Engineer: The target is a DUF6968 domain-containing protein from Nocardia, possibly just one domain of it: MTSIDLNDYGEFGDPIATRELISGETGGPVVVDIGAPRPHPAGWVCPYRITGIGSEPITRGVPGVDSMQALQDAVLIVGDVLASTGHPVTFHGGEPGLRRLSDR

The starting nanobody, numbered sequentially along its chain, is: EVQLVESGGGLVQPGGSLRLSCVGSGRKTFLIYMGWYRQAPGQEPEFLARIFGLSFIQYADSVKGRFTISRDLAKSTVYLQMDYLKPEDTAVYYCNAETADGSEEAWGQGTQVTVSS

What does the site look like?

Analyst: The target offers helical residues, including Gln69, Ile77, Asp80 and Val81, a strand carrying Arg60 and Pro63, and loop residues such as Ile4, Leu6 and Ala42. The binder's CDR1 rests against Ile77 and Asp80, CDR2 covers Pro63 and the loops, and CDR3 meets Arg60 and Val81. All structures and binding effects here are computed estimates, untested by experiment.

Engineer: What happens with Thr29 to Ile and Ile32 to Ala, both in the binder's CDR1?

Analyst: Predicted binding is greatly reduced, and the mutant has no reliable pose. Thr29 makes no consistent contact, whereas Ile32 rests on target Ile77. Shortening it may remove useful hydrophobic packing, though the two changes cannot be separated.

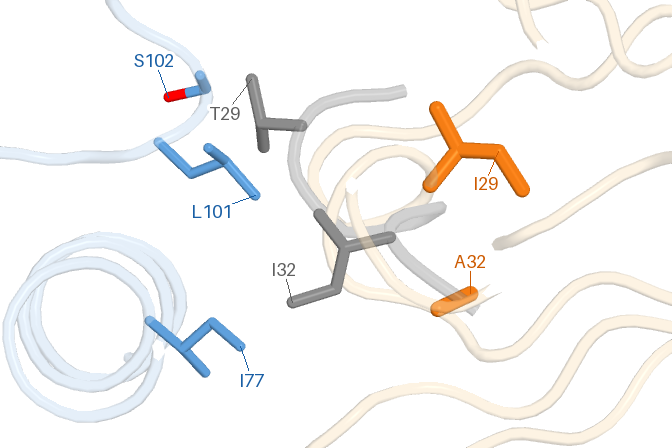
Ile32 to Ala and Thr29 to Ile, overlaid on the earlier pose near target Ile77, Leu101 and Ser102, with old side chains gray, new ones orange and target residues blue. Throughout, dashed lines are the polar contacts of just the one model drawn; only those that persist from model to model count as bonds in the text.

Engineer: And Phe56 to Arg, in CDR2?

Analyst: That is expected to be a far weaker binder. Phe56 lies over target Ala42, Pro63 and Gly64, and with arginine the model finds no dependable placement. A flexible, charged chain probably substitutes poorly for a flat ring on this largely nonpolar patch.

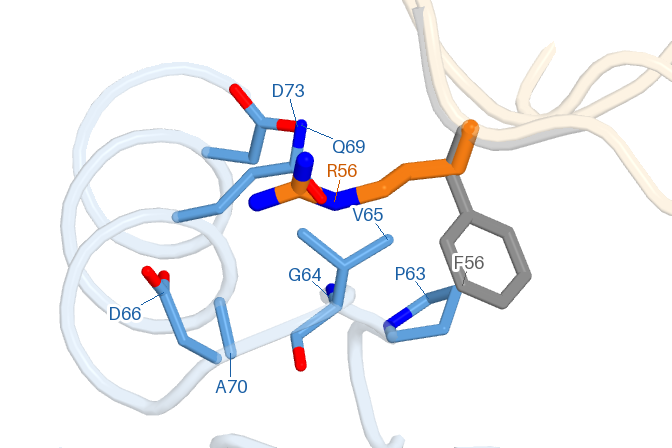
Phe56 to Arg, overlaid on the earlier pose near target Pro63, Gly64, Asp66 and Gln69.

Engineer: What about Phe30 to Gln with Phe56 to Ile?

Analyst: The pair is far inferior by the score. The binder gives up rings that touch target Asp80 and the Pro63 patch, and its pose becomes uncertain. Isoleucine keeps position 56 hydrophobic, so shape may matter there, but Gln30 could also be responsible.

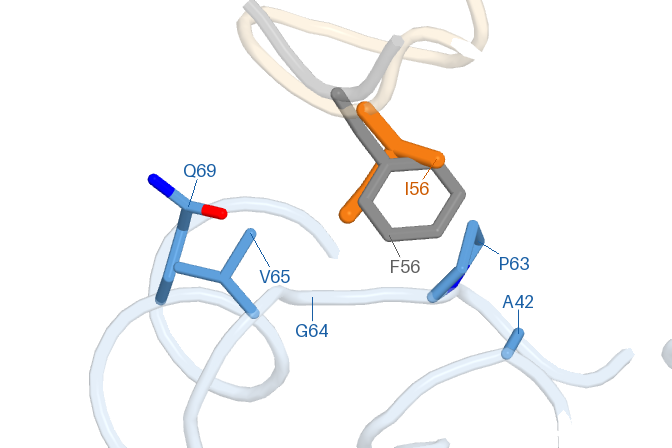
Phe56 to Ile, with target Ala42, Pro63 and Gly64.

Engineer: Suppose Phe52 goes to Leu in CDR2.

Analyst: Predicted binding is essentially unchanged. Phe52 packs against target Leu6 and Pro63, which leucine only grazes. Meanwhile binder Tyr33 picks up target Leu6 and Arg60, and binder Leu54 reaches target Asp73, perhaps compensating. The starting design remains the current lead.

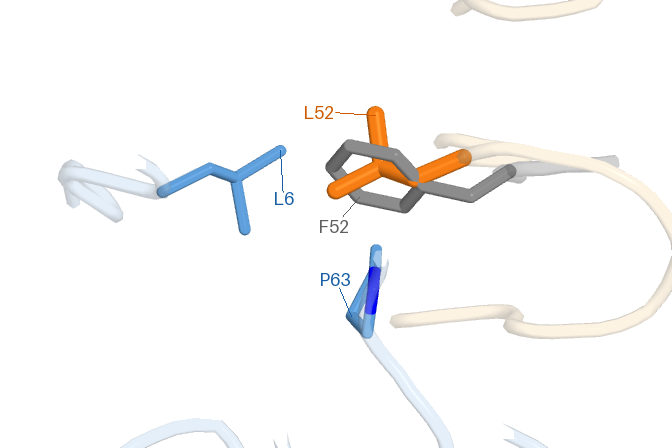
Phe52 to Leu, with target Leu6 and Pro63.

Engineer: How does Phe56 to Ala fare?

Analyst: It is expected to hurt badly, and no trustworthy pose emerges. A methyl group cannot cover target Ala42, Pro63 and Gly64 as the ring does. Since alanine adds neither charge nor bulk, losing the ring itself looks like the problem.

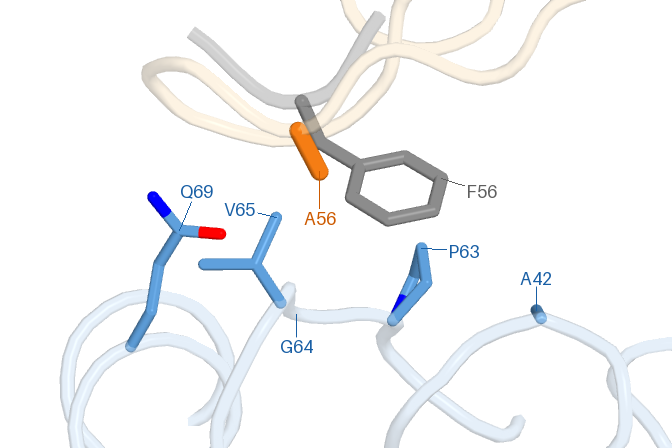
Phe56 to Ala, with target Ala42, Pro63 and Gly64.

Engineer: Does Phe30 to Tyr make a difference?

Analyst: The mutant is about level by the score. Tyrosine lacks phenylalanine's steady contact with target Asp80, while binder Leu54 gains a backbone hydrogen bond to target Asp73. Either these balance or the Asp80 contact contributes little. Phe30 stays.

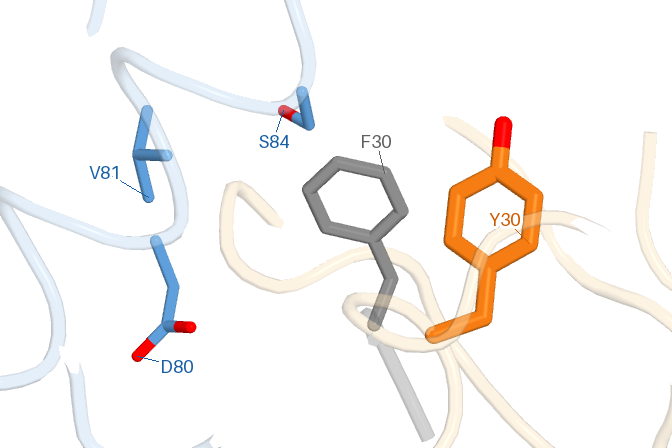
Phe30 to Tyr, with target Asp80, Val81 and Ser84.

Engineer: What if Ile32 becomes Leu?

Analyst: Predicted binding is reduced. Leucine still meets target Ile77 and also touches Arg60, so the contacts don't explain the decline. Isoleucine's branch near the backbone may simply fit this spot better.

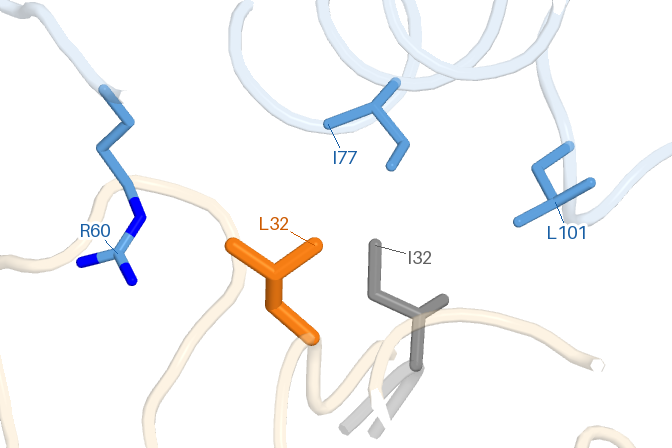
Ile32 to Leu, with target Arg60, Ile77 and Leu101.

Engineer: In CDR3, what does Gly102 to Gln do?

Analyst: It gives what is expected to be a weaker binder. Glycine hardly reaches target Arg60, whereas glutamine packs against it and forms a hydrogen bond. Those gains don't account for the outcome; possibly the loop needs glycine's backbone freedom.

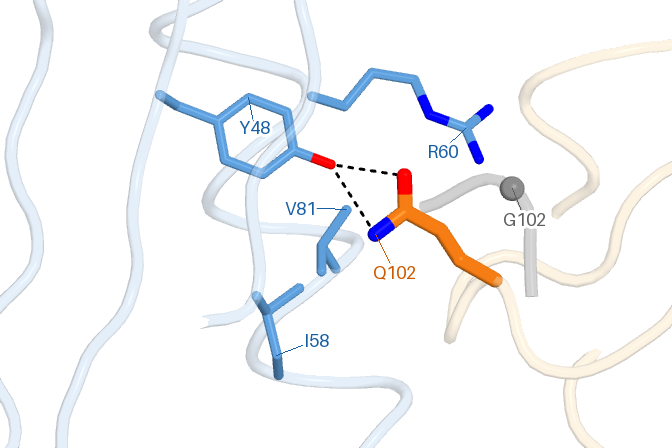
Gly102 to Gln, with target Tyr48, Ile58, Arg60 and Val81.

Engineer: Take Gly53 to Asp together with Leu54 to Ile, in CDR2.

Analyst: This mutant is inferior by the score. Both original residues just brush target Leu101. Asp53 now forms a salt bridge with target Arg60 and touches Val62, while Ile54 meets Asp73, Leu76 and Leu101. But the pose shifts: binder Ile32 leaves target Ile77, and binder Glu98 loses its own bridge to Arg60. The new contacts seem to come at the expense of established ones.

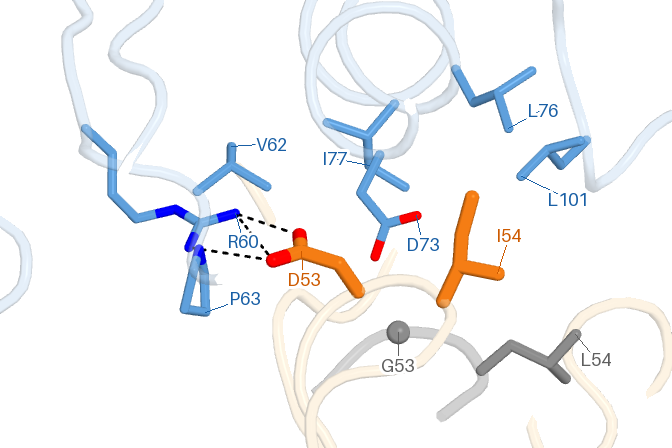
Gly53 to Asp and Leu54 to Ile, with target Arg60, Val62, Asp73, Leu76 and Leu101.

Engineer: And Tyr33 to Asp, in CDR1?

Analyst: Predicted binding is improved, making this the current lead. Tyrosine has no stable partner, but the short, negative aspartate forms a salt bridge with target Arg60, a likely source of the gain. Binder Phe47 also reaches target Ser3, and binder Arg50 hydrogen-bonds to the Ile4 backbone and packs against Leu6, although binder Phe56 slips off Gly64.

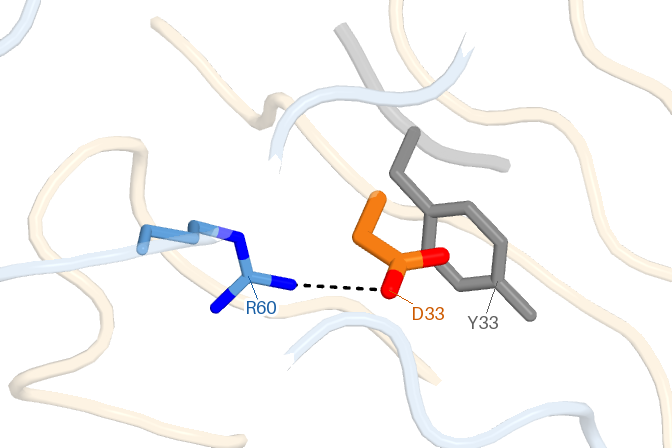
Tyr33 to Asp, with target Arg60.

Engineer: With Asp33 in place, what about Ile32 to Tyr and Phe52 to Met?

Analyst: Together they are expected to hurt severely, leaving no convincing pose. In the current lead, Ile32 touches target Ile77, and Phe52 sits among Leu6, Arg60, Val62, Pro63 and Ile77. Tyrosine might crowd the helix, or flexible methionine might fill the ring's space poorly; this mutant cannot tell us which.

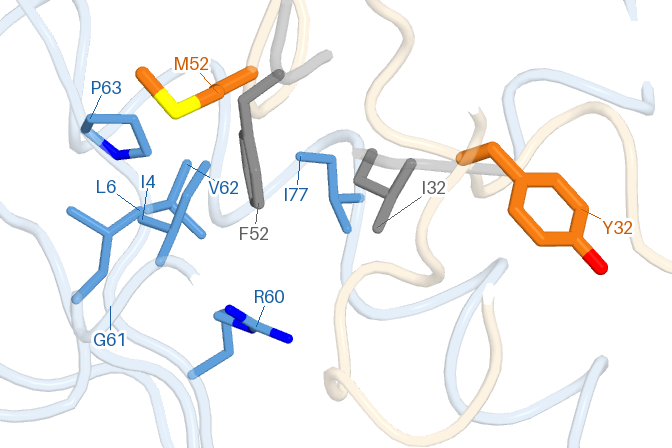
Ile32 to Tyr and Phe52 to Met, with target Leu6, Arg60, Val62, Pro63 and Ile77.

Engineer: How about Phe56 to Trp with Ala100 to Ile?

Analyst: The combination is superior by the score and becomes the current lead. Tryptophan keeps phenylalanine's contacts with target Ala42 and Pro63, extends to Ile4, Leu6 and Gly64, and hydrogen-bonds to the Ala42 backbone, as its ring NH allows. In CDR3, Ala100 touches target Val81, while Ile100 covers both Val81 and Ile77 and makes a backbone hydrogen bond to Arg60. Both plausibly bury more nonpolar surface, but neither can be credited alone.

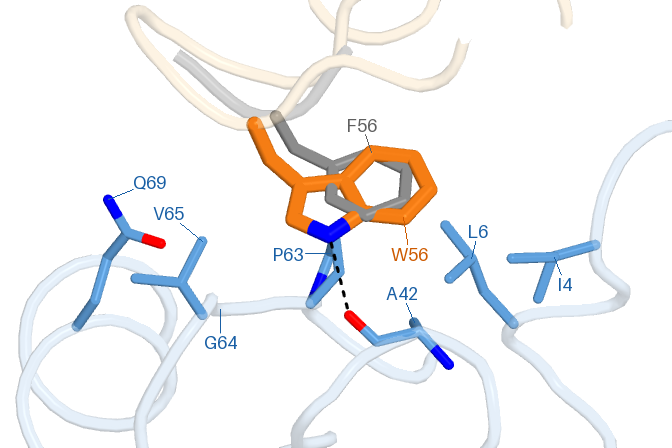
Phe56 to Trp, with target Ile4, Leu6, Ala42, Pro63 and Gly64.

Engineer: What comes of Gly53 to Gln plus Leu54 to Asn?

Analyst: Predicted binding is sharply reduced. Gln53, like glycine, scarcely meets target Leu101. Asn54 trades leucine's packing on Leu101 for hydrogen bonds to target Asp73 and the Pro63 backbone. Binder Leu31 and Ile100 gain contacts, but Ile32 and Phe52 both lose target Ile77, and Arg50 loses its bond to Ile4. The polar additions apparently fail to repay the lost hydrophobic packing.

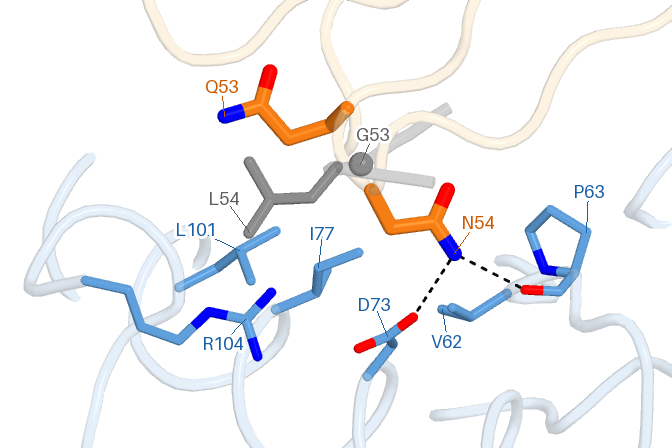
Gly53 to Gln and Leu54 to Asn, with target Pro63, Asp73, Ile77 and Leu101.

Engineer: Consider Gln58 to Glu, in CDR2.

Analyst: The mutant is expected to bind more weakly. Gln58 hydrogen-bonds to the backbone of target Thr2 and Ile4. Glutamate keeps the Ile4 bond and adds one to Ser3, but loses Thr2, and binder Trp56 loses its bond to Ala42. An amide both donates and accepts hydrogen bonds, while a carboxylate only accepts, which may explain the preference.

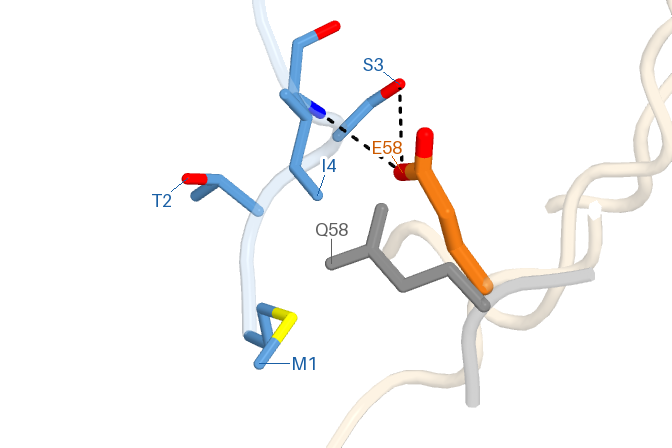
Gln58 to Glu, with target Thr2, Ser3 and Ile4.

Engineer: What about Thr29 to Asn?

Analyst: Predicted binding hardly moves. In the current lead Thr29 touches target Asp80, while asparagine has no lasting contact, suggesting that this interaction matters little. Threonine is retained.

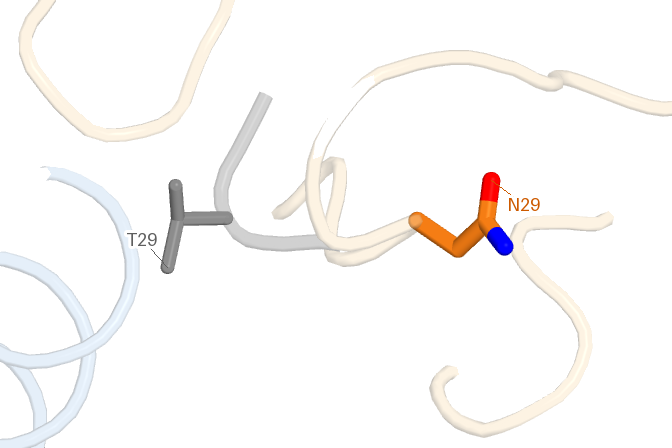
Thr29 to Asn, with the old binder overlaid on the new pose and no target residue near enough to draw.

Engineer: And Glu98 to Phe, in CDR3?

Analyst: That is expected to help, and it becomes the current lead. Glutamate's salt bridge with target Arg60 disappears, phenylalanine only skims that residue, and binder Ile100 loses target Ile77, so the contacts offer no explanation. Perhaps Asp33 makes a second acid beside Arg60 unnecessary, or the ring steadies the loop.

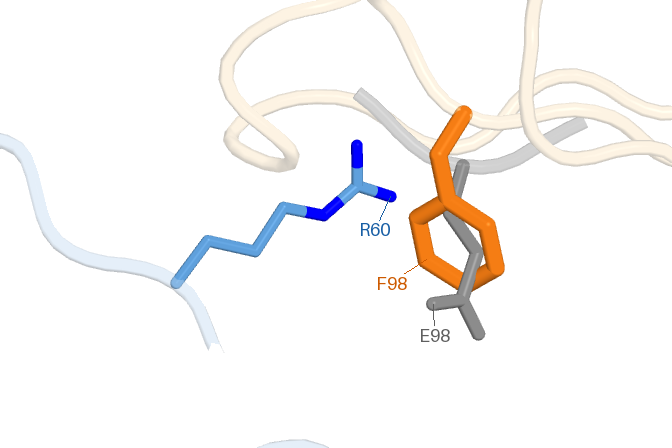
Glu98 to Phe, with target Arg60.

Engineer: With Phe98 present, how does Gln58 to Glu behave?

Analyst: Predicted binding is again reduced. Glutamate packs against target Ser3 and Ile4 and hydrogen-bonds to both, but lacks glutamine's bond to the Thr2 backbone. That recurring loss supports the idea that this position benefits from a donor.

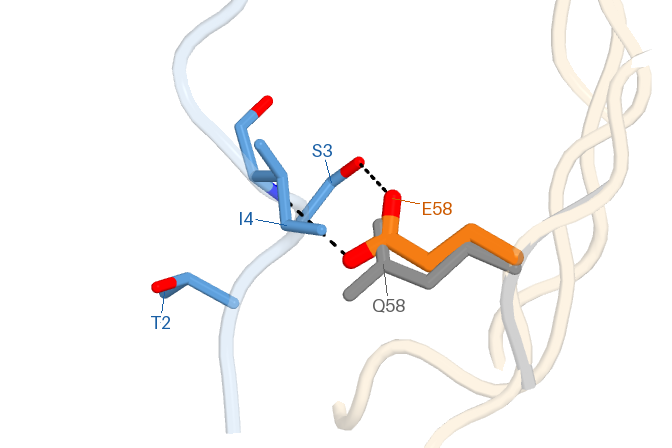
Gln58 to Glu in the Phe98 background, with target Thr2, Ser3 and Ile4.

Engineer: What if Gln58 to Glu comes with Ile32 to Pro?

Analyst: This is expected to be a much weaker binder. Glu58 again misses target Thr2, and Pro32 keeps little of isoleucine's contact with Ile77. Binder Trp56 gains target Val65 but loses its Ala42 bond, Phe30 loses target Leu101, and Phe52 loses Arg60. Glu58 alone is less damaging, so proline probably adds to the harm, through poorer packing or a constrained CDR1 backbone.

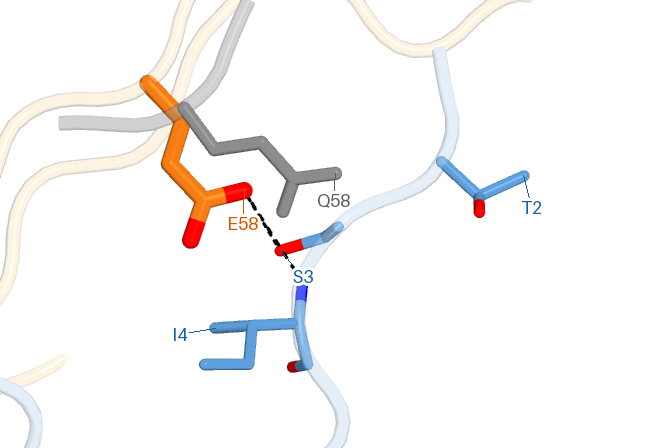
Gln58 to Glu, with target Thr2, Ser3 and Ile4.

Engineer: How do Phe52 to Leu and Asp101 to Leu fare together?

Analyst: They are inferior by the score. Leu52 touches target Ile4 and Leu6, giving up the ring's contacts with Arg60, Val62, Pro63 and Ile77. Binder Asp101 has only faint contacts, and its replacement packs against target Ser84 and Thr85. Binder Leu54 gains target Asp73 and Leu76, but Phe47 leaves Ser3, and Arg50 swaps its Ser3 and Ile4 bonds for one to Thr2. Leu52 alone is neutral in the starting design, so the cost could reflect either the newer background or the change at binder position 101.

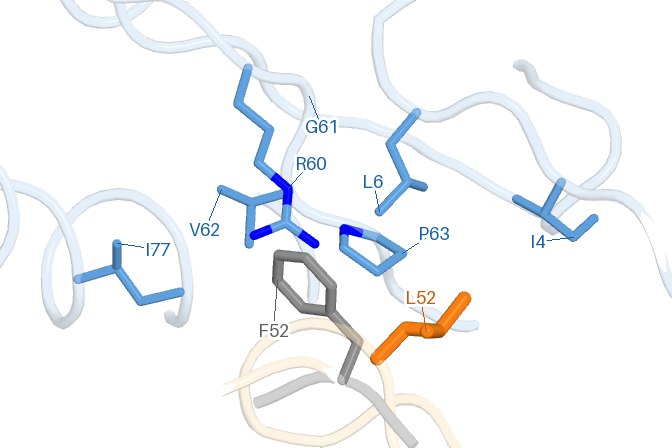
Phe52 to Leu, with target Ile4, Leu6, Arg60, Val62, Pro63 and Ile77.

Engineer: Which design comes out best overall?

Analyst: The one carrying Tyr33 to Asp, Phe56 to Trp, Glu98 to Phe and Ala100 to Ile. Its predicted binding is greatly improved over the start, and its interface is modeled with confidence.

Its sequence is: EVQLVESGGGLVQPGGSLRLSCVGSGRKTFLIDMGWYRQAPGQEPEFLARIFGLSWIQYADSVKGRFTISRDLAKSTVYLQMDYLKPEDTAVYYCNAFTIDGSEEAWGQGTQVTVSS

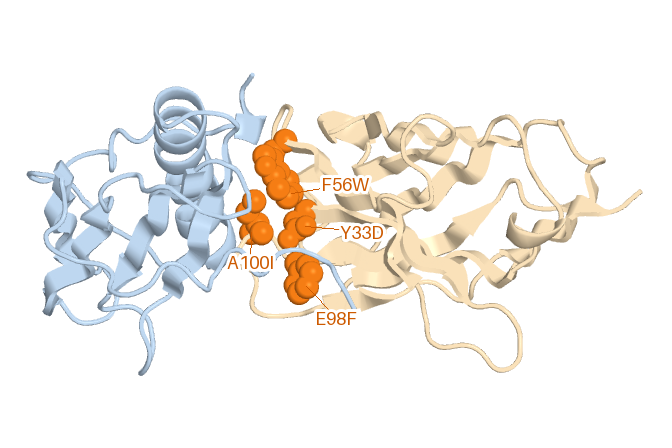
The whole final complex, with the target pale blue, the binder pale orange and side chains that differ from the start as orange spheres.

Engineer: So what does this target want from a binder?

Analyst: The predictions favor a large aromatic at binder position 56, over target Ala42, Pro63 and Gly64, and isoleucine at 32, against target Ile77. Phe52 spans the space between those patches, although leucine is tolerated in the starting design. Target Arg60 is well served by Asp33, and with that in place, phenylalanine is preferred to glutamate at 98. Binder Gln58 and Arg50 supply hydrogen bonds to the target's N-terminal loop. Ile100 against target Val81 and Leu54 against target Leu101 add hydrophobic cover, though neither is assessed in isolation. Binder positions 29 and 30 accept conservative changes.

The predictions argue against small or charged replacements for the ring at 56, against replacing Ile32, and against an acid at 58. They also favor keeping binder Gly102 and the Gly53 and Leu54 pair. Extra hydrogen bonds or salt bridges are not expected to help when they displace the packing on target Ile77.